Mutations in a minibinder designed against an actinomycete antitoxin

The target was an antitoxin from Actinomycetes, possibly a single domain of the full protein. Its binding site was mostly helical, with some loop residues.

Target sequence: MAVELGDAQRRLGELIERVNRDHTEIEIVSGSASAVLMSKAEYDALVETSYLLSSPANARRLMSALQSVRETATRRNDPSRAP

Starting binder sequence: SKEEAVIRLADKARPILQRLIEEAQKNPGNLKVLRAIVALTKAVLAVAKELLNGGGGKPSEETKKLVENFKKLRGDDEEAKELAEEMLEILEKN

Computed backbone of the complex, before any changes:
């Protein structure tokens, strides 16, 4: 979603609430330049993800989150192992 | 079943996430790819949590927003788009 600078200035508080609520980003356009507004939580997640991808071992840890939920669902789908 | 849906989502998400990680490693300054990795991971885990916790549970609006964000970030990637649409369909039916 793109917003012109003048609109962004008038609506900055609303735009901050929106990016935090919707987990999205907003492009603020000023002539030929632009900037991206995002929540701090999203920015922190990006920084953390960048560190994880700095090595193959850390990249595998990111994949393990998907494997963990798959294993949980598999165990629950197998009645012989469920209490 | 909800467990079978989680298994299918994880299986479909795995190759997409692997490809995104490879893209990010080839071009570490590409924030859009990094954002897609975060969005995919959060969305799949949130949908899985909804399904596995979910006896009388309702899809949360927050989870739908996570899936929609991922879809927007990778809308040109047909496999990613199809996964996002499947997750939205699951959330709407529950």
């Amino acid at each position: 979603m793109a917003v012109e600078l003048g609109d962004a200035q008038r609506r900055l508080g609303e735009l901050i609430e929106r990016v935090n609520r919707d987990h999205t980003e907003i492009e603020i356009v000023s002539g030929s330049a632009s900037a991206v507004l995002m929540s701090k939580a999203e920015y922190d997640a990006l920084v953390e993800t960048s560190y994880l991808l700095s090595s193959p071992a850390n990249a595998r840890r990111l994949m393990s989150a998907l494997q963990s939920v798959r294993e949980t669902a598999t165990r629950r789908n197998d009645p012989s192992r469920a209490p | 079943s909800k467990e079978e849906a989680v298994i299918r989502l994880a299986d479909k998400a795995r190759p997409i996430l692997q490809r995104l990680i490879e893209e990010a490693q080839k071009n570490p300054g590409n924030l859009k790819v990094l954002r897609a990795i975060v969005a995919l991971t959060k969305a799949v885990l949130a949908v899985a949590k909804e399904l596995l916790n979910g006896g009388g549970g309702k899809p949360s609006e927050e989870t739908k927003k996570l899936v929609e964000n991922f879809k927007k970030l990778r809308g040109d990637d047909e496999e990613a788009k199809e996964l996002a649409e499947e997750m939205l369909e699951i959330l709407e039916k529950n």

All structures were modeled, and every effect on binding is a prediction, not a measurement. Each mutant was built on and compared with the working design, the best binder up to that point. Mutated residues always belong to the binder, and the residues they touch to the target.

1. Glu3Arg/Ala48Gln changed Glu3 in helix 1, which lay against target Ala73, Arg76 and Asn77 and formed a salt bridge with Arg76, and Ala48 in helix 2, which touched Val69. The pair was predicted to weaken binding, and no reliable complex emerged. Repulsion from Arg76 or crowding at Val69 could have been responsible.

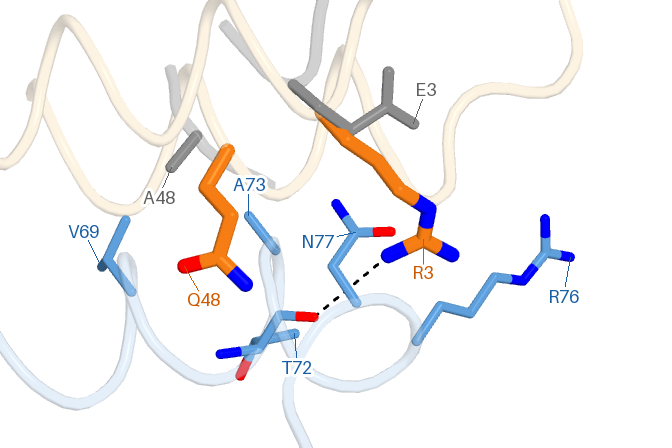
Glu3Arg/Ala48Gln near target Val69, Ala73, Arg76 and Asn77, with old side chains in gray, new ones in orange and target residues in blue. Throughout, dashed lines are the polar contacts of just the one model drawn; the text goes by what most predictions agree on, which may be fewer bonds.

2. Arg35Asp replaced a helix 2 arginine that rested on target Leu46 and formed a salt bridge with Glu25. Predicted binding weakened, and the binder's placement became uncertain. The charge reversal probably turned attraction to Glu25 into repulsion.

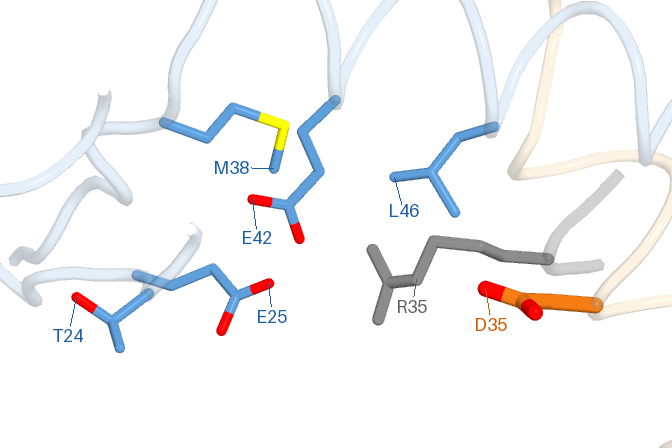
Arg35Asp with target Glu25, Glu42 and Leu46.

3. Ala13Gly/Ile37Val shortened Ala13 in helix 1, which touched target Leu66, and Ile37 in helix 2, which touched Thr49. Predicted binding was about the same. Gly13 made no consistent contact, while Val37 met Leu53 and binder Thr41 reached Leu62, so the packing seemed able to adjust.

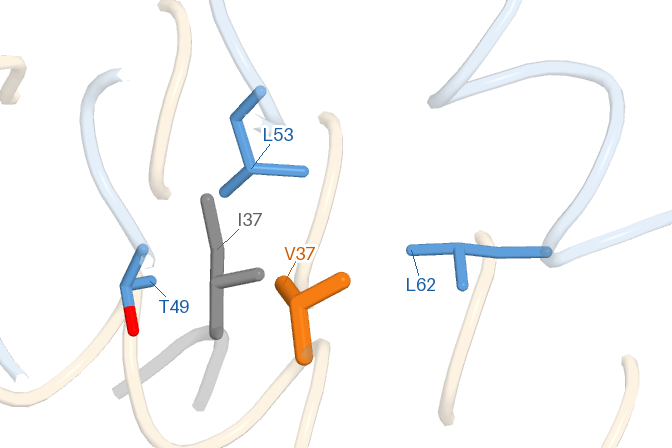
Ile37Val with target Thr49, Leu53 and Leu62.

4. Leu66Ile altered a helix 3 residue lying against target His23. The mutation left predicted binding essentially unchanged. Isoleucine kept the contact, suggesting that either hydrophobic shape suited the histidine ring.

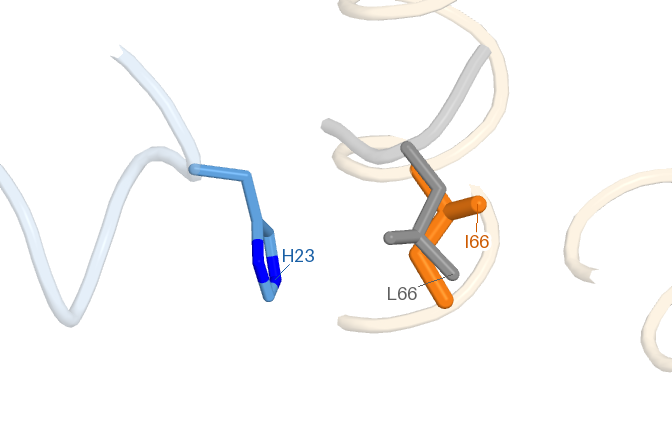
Leu66Ile beside target His23.

5. Leu34Phe/Arg35Glu changed Leu34 in helix 2, which grazed target Leu46, Thr49, Ser50 and Leu53, and Arg35, the partner of Glu25 and Leu46. These mutations were predicted to weaken binding and gave no dependable binding geometry. As with Asp35, an acid facing Glu25 was a likely cause, although the phenylalanine may have contributed.

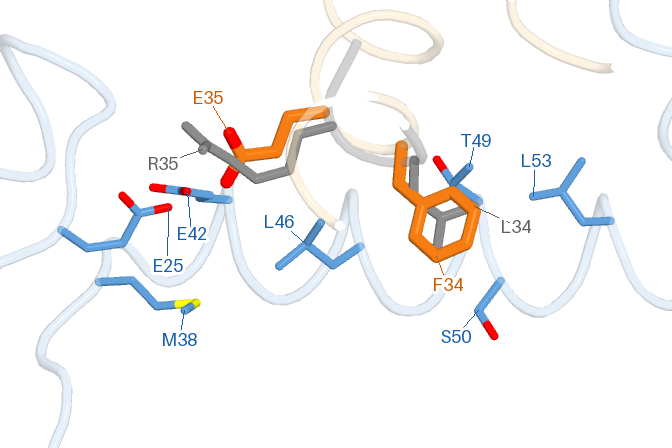
Leu34Phe/Arg35Glu with target Glu25, Leu46, Thr49, Ser50 and Leu53.

6. Thr41Val/Leu45Lys affected two helix 2 residues: Thr41 brushed target Leu62, and Leu45 packed against Ala65 and Val69. Little changed in predicted binding. Val41 lightly touched Ala65, and Lys45 only skimmed Val69, so close packing at position 45 appeared dispensable in this pair.

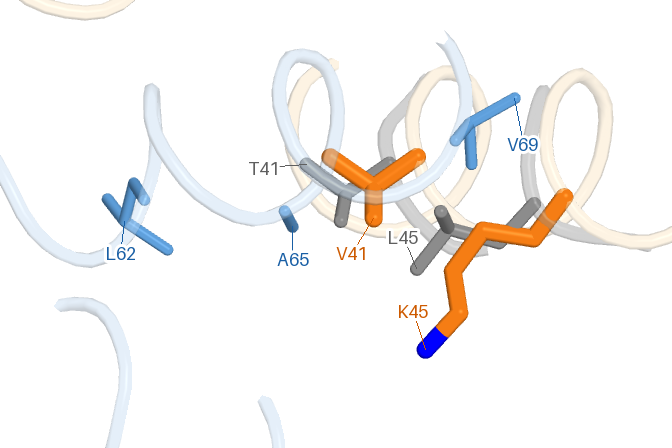
Thr41Val/Leu45Lys with target Leu62, Ala65 and Val69.

7. Asn69His replaced a helix 3 residue hydrogen-bonded to the backbone of target His23. The predicted effect on binding was negligible. Histidine preserved the bond and also leaned on His23, suggesting that either polar side chain could fill the role.

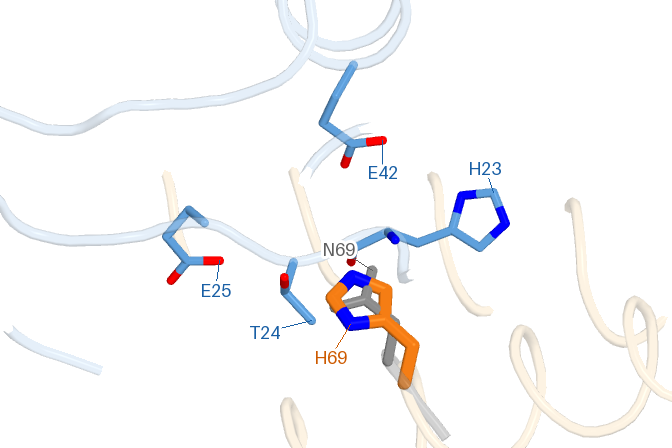
Asn69His with target His23, Thr24 and Glu25.

8. Gln18Gly removed a helix 1 side chain that made only glancing contact with target Met63. Predicted binding held steady. Glycine remained marginally in contact, and the glutamine had probably contributed little.

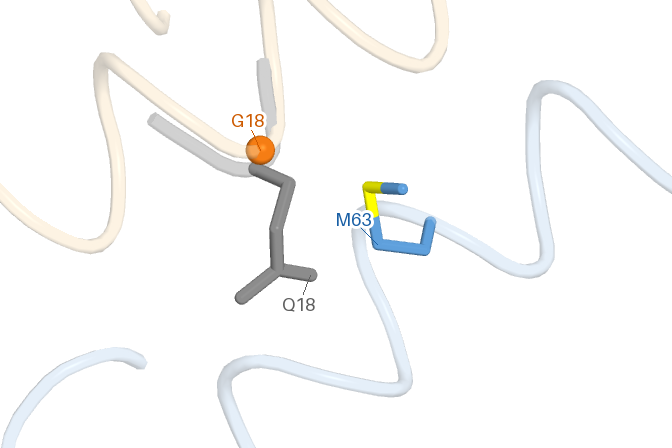
Gln18Gly near target Met63.

9. Glu62Asp shortened a helix 3 acid that lay against target His23 and hydrogen-bonded to it. This mutation was predicted to strengthen binding, and the mutant became the working design. Aspartate kept the same contacts, which therefore did not explain the gain. A shorter side chain may have lost less flexibility on forming the bond.

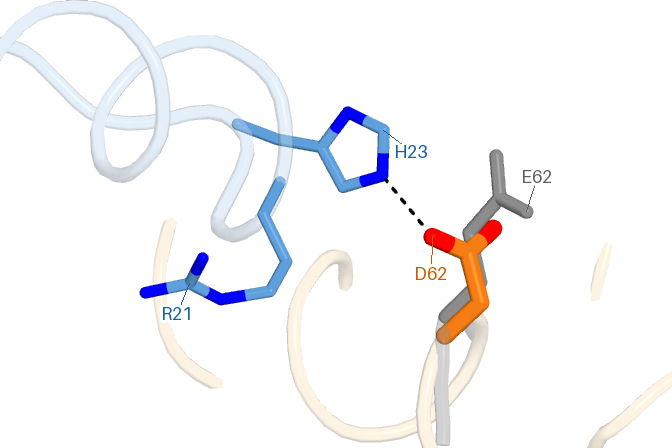
Glu62Asp with target Arg21 and His23.

10. Ile21Tyr/Gln25Met altered helix 1, where Ile21 nestled against target Leu53, Leu62 and Met63, and Gln25 grazed Leu53 and Ala59. Weaker binding was predicted, and the complex could not be modeled with confidence. Tyrosine may have been too large for that hydrophobic patch, but its effect was not separated from the methionine's.

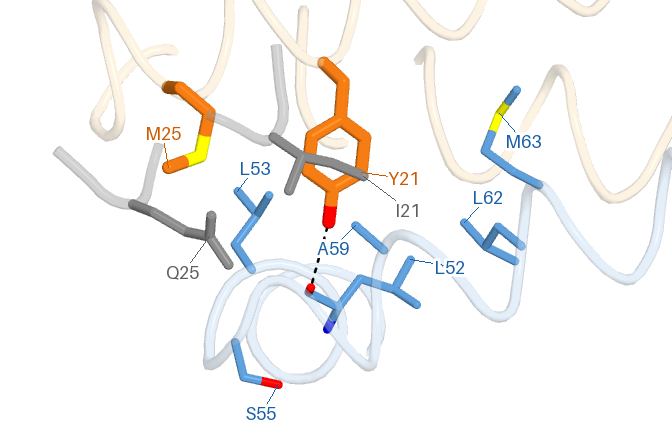
Ile21Tyr/Gln25Met with target Leu53, Ala59, Leu62 and Met63.

11. Glu3Phe replaced the glutamate that touched target Ala73, Arg76 and Asn77 and paired with the charge of Arg76. It was predicted to weaken binding. The ring lay against Arg76 and Asn77, but the salt bridge was gone, as was the distant hydrogen bond from binder Asp62 to His23. Those losses may have outweighed the ring's packing.

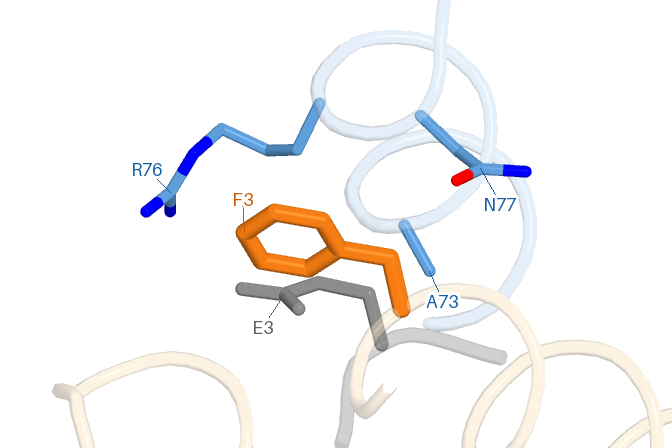
Glu3Phe with target Ala73, Arg76 and Asn77.

12. Glu4Leu/Leu17Glu changed two helix 1 residues: Glu4 brushed target Asn77, and Leu17 rested on Met63 and Leu66. Together they were predicted to strengthen binding, and both were carried forward. Leu4 packed against Asn77, while Glu17 kept Met63 but lost Leu66, which binder Leu45 now reached. The added packing may have helped, although neither mutation was tested alone.

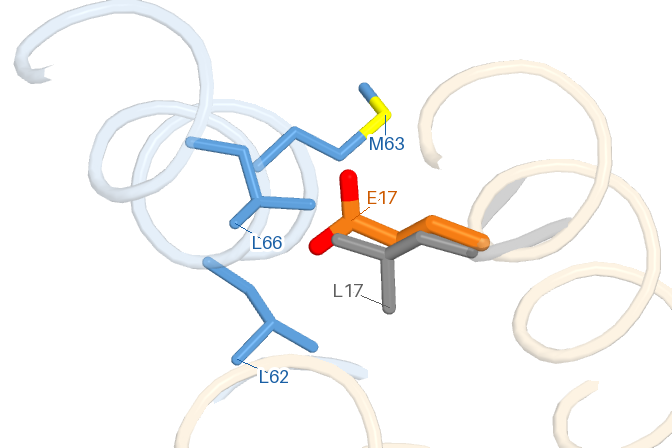
Leu17Glu with target Leu62, Met63 and Leu66.

13. Glu3Phe was tested on the new working design, in which Glu3 touched target Arg76 and Asn77 and retained its salt bridge. Predicted binding was about level, and the mutation was not kept. Phenylalanine again lay against both residues, but this time the Asp62 hydrogen bond was not lost, which may account for the milder result.

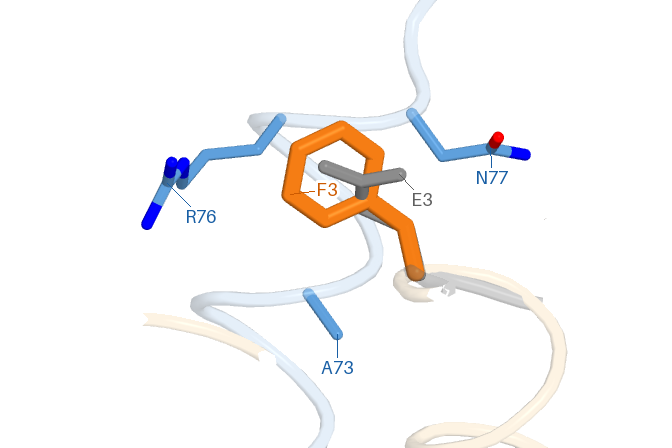
Glu3Phe in the design carrying Leu4 and Glu17, with target Ala73, Arg76 and Asn77.

14. Lys42Trp replaced a helix 2 lysine that formed a salt bridge with target Glu42. The mutant was predicted to bind more strongly and became the working design. Tryptophan spread across Ala41, Glu42 and Ala45, and binder Leu31, Lys65 and Asn69 gained packing against Leu46, Arg21 and His23, respectively. The small alanines probably left room for a broad ring, whose burial was worth more than the charge pair.

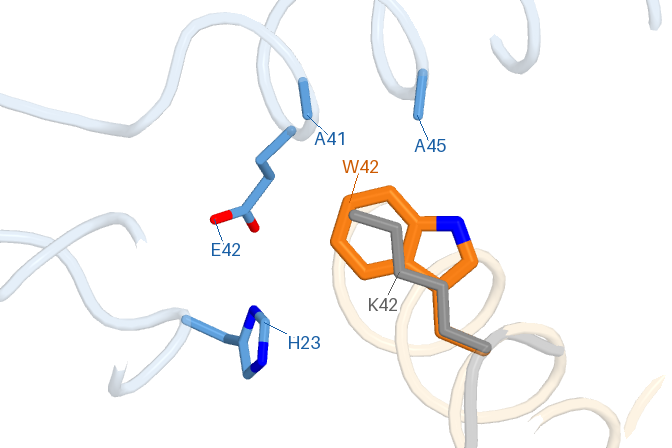
Lys42Trp with target Ala41, Glu42 and Ala45.

15. Ile7Tyr/Thr41Ile changed Ile7 in helix 1, which fitted against target Arg70, Ala73 and Thr74, and Thr41, which skimmed Ala65 and Leu66. The combination was predicted to weaken binding. Tyr7 retained only Arg70, and Ile41 made only light contacts. Binder Glu3 also lost its salt bridge and Leu4 left Asn77, suggesting that the ring displaced the start of helix 1.

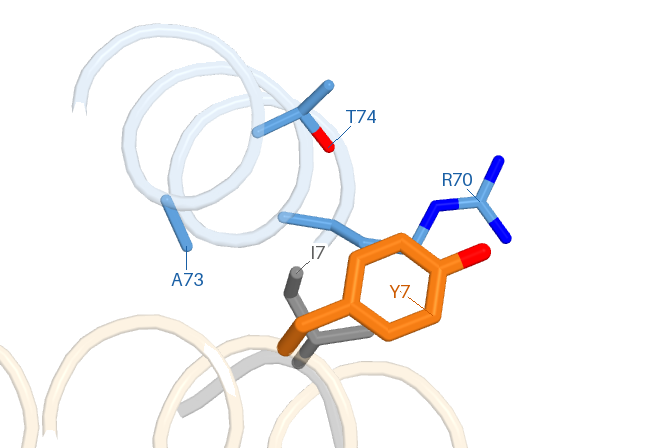
Ile7Tyr with target Arg70, Ala73 and Thr74.

16. Ile37Arg/Leu52Ser altered Ile37, then against target Thr49 and Leu62, and Leu52 in helix 2, which touched Arg76 and made a backbone hydrogen bond with it. Predicted binding weakened sharply, with no trustworthy model of the complex. A long, charged residue in the patch that had tolerated valine was a plausible cause, as was the loss of the leucine side chain.

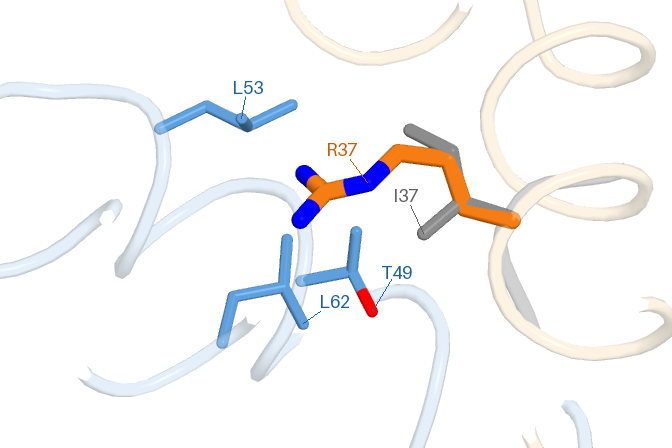
Ile37Arg, overlaid on the earlier design's pose, with target Thr49, Leu53 and Leu62.

17. Glu3Phe/Ala24Gly replaced Glu3, which touched target Ala73, Arg76 and Asn77 and formed the Arg76 salt bridge, and Ala24 in helix 1, which grazed Leu53. The pair was predicted to strengthen binding and entered the working design. Phe3 lay against Arg76 and Asn77, and Gly24 still grazed Leu53, while binder Gln25 gained contact with Leu53 and Leu34 with Ser50. Because Phe3 alone had not helped earlier designs, the gain may have depended on Gly24 or on the Trp42 now present.

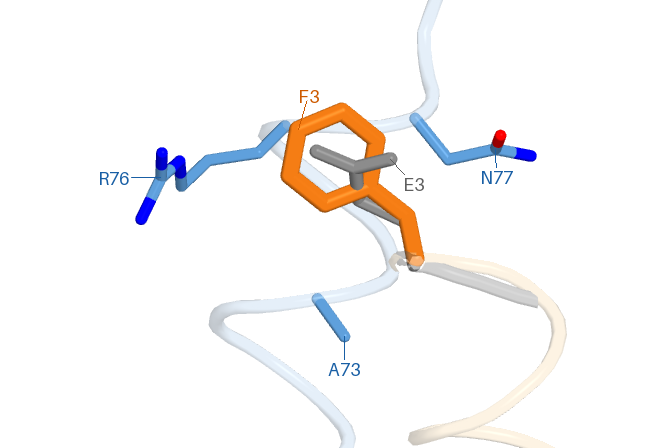
Glu3Phe in the design carrying Trp42, with target Ala73, Arg76 and Asn77.

18. Ile7Phe replaced the isoleucine seated against target Arg70, Ala73 and Thr74. It was predicted to weaken binding greatly. Like tyrosine, phenylalanine kept only Arg70. Binder Leu4 again left Asn77, and Leu45 lost Ala65 and Leu66. Both results suggested that an aromatic ring fitted this site poorly.

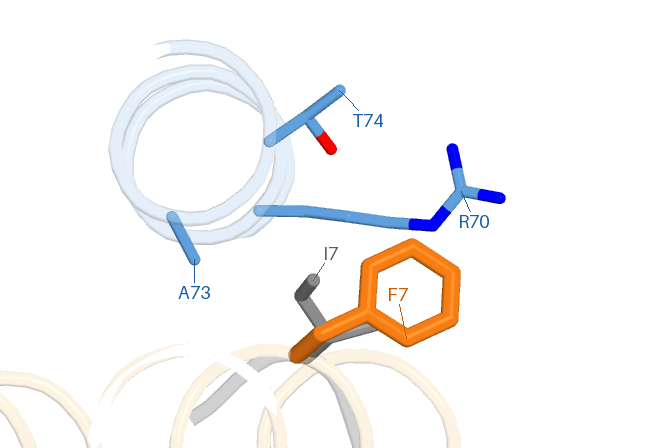
Ile7Phe with target Arg70, Ala73 and Thr74.

19. Val38Leu enlarged a helix 2 residue that touched target Ala45. Much weaker binding was predicted. Leucine reached Leu46 as well as Ala45, but binder Trp42 lost Ala41 and Asn69 lost its hydrogen bond to the His23 backbone. The extra bulk probably pushed these contacts apart.

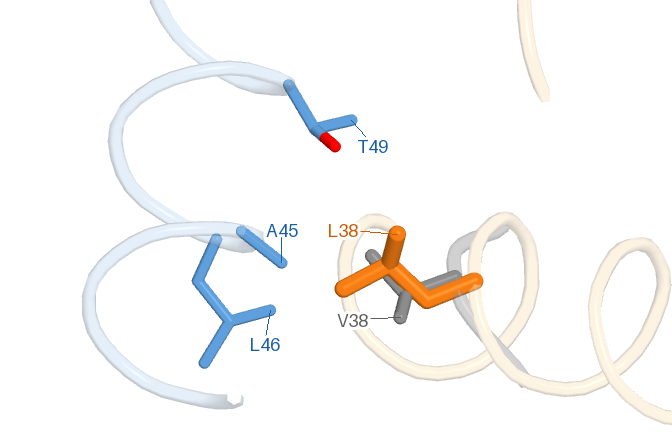
Val38Leu with target Ala45, Leu46 and Thr49.

The best design overall was mutant 17, which carried Glu3Phe/Glu4Leu/Leu17Glu/Ala24Gly/Lys42Trp/Glu62Asp. Its interface was modeled with confidence, and it was predicted to bind far more strongly than the starting design.

Final binder sequence: SKFLAVIRLADKARPIEQRLIEEGQKNPGNLKVLRAIVALTWAVLAVAKELLNGGGGKPSEDTKKLVENFKKLRGDDEEAKELAEEMLEILEKN

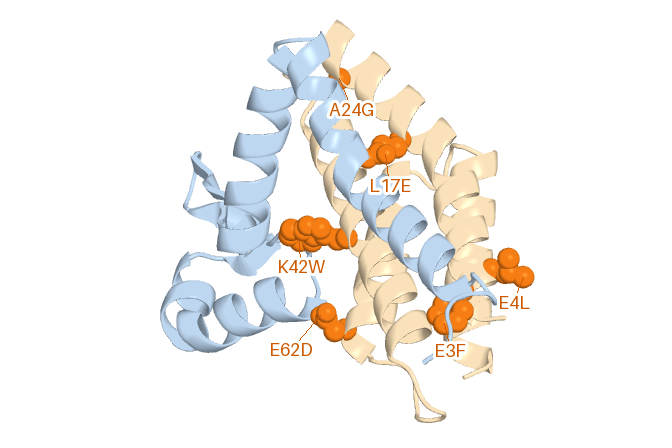
The final complex, with the target in pale blue, the binder in pale orange and side chains that differ from the start as orange spheres.

Against this target, the predictions favored compact, branched hydrophobic residues at several central binder positions: Ile7 against target Arg70, Ala73 and Thr74, and Val38 against Ala45. Evidence from paired mutations also supported Ile21 against Leu53, Leu62 and Met63, and isoleucine or valine at position 37. A large ring was favored at binder position 42, over target Ala41, Glu42 and Ala45, whereas Phe3 beside Arg76 was favored only in combination with other changes.

Among polar contacts, the predictions favored binder Arg35 facing target Glu25 and, in the final model, Glu42. Target His23 was best served by aspartate at binder position 62, with leucine or isoleucine at 66 and asparagine or histidine at 69. Binder Asp11 and Lys65 formed salt bridges with target Arg70 and Asp22, but were never varied. The predictions argued against an acid at position 35, an aromatic ring at 7 and leucine at 38, and less certainly against tyrosine at 21 and arginine at 37.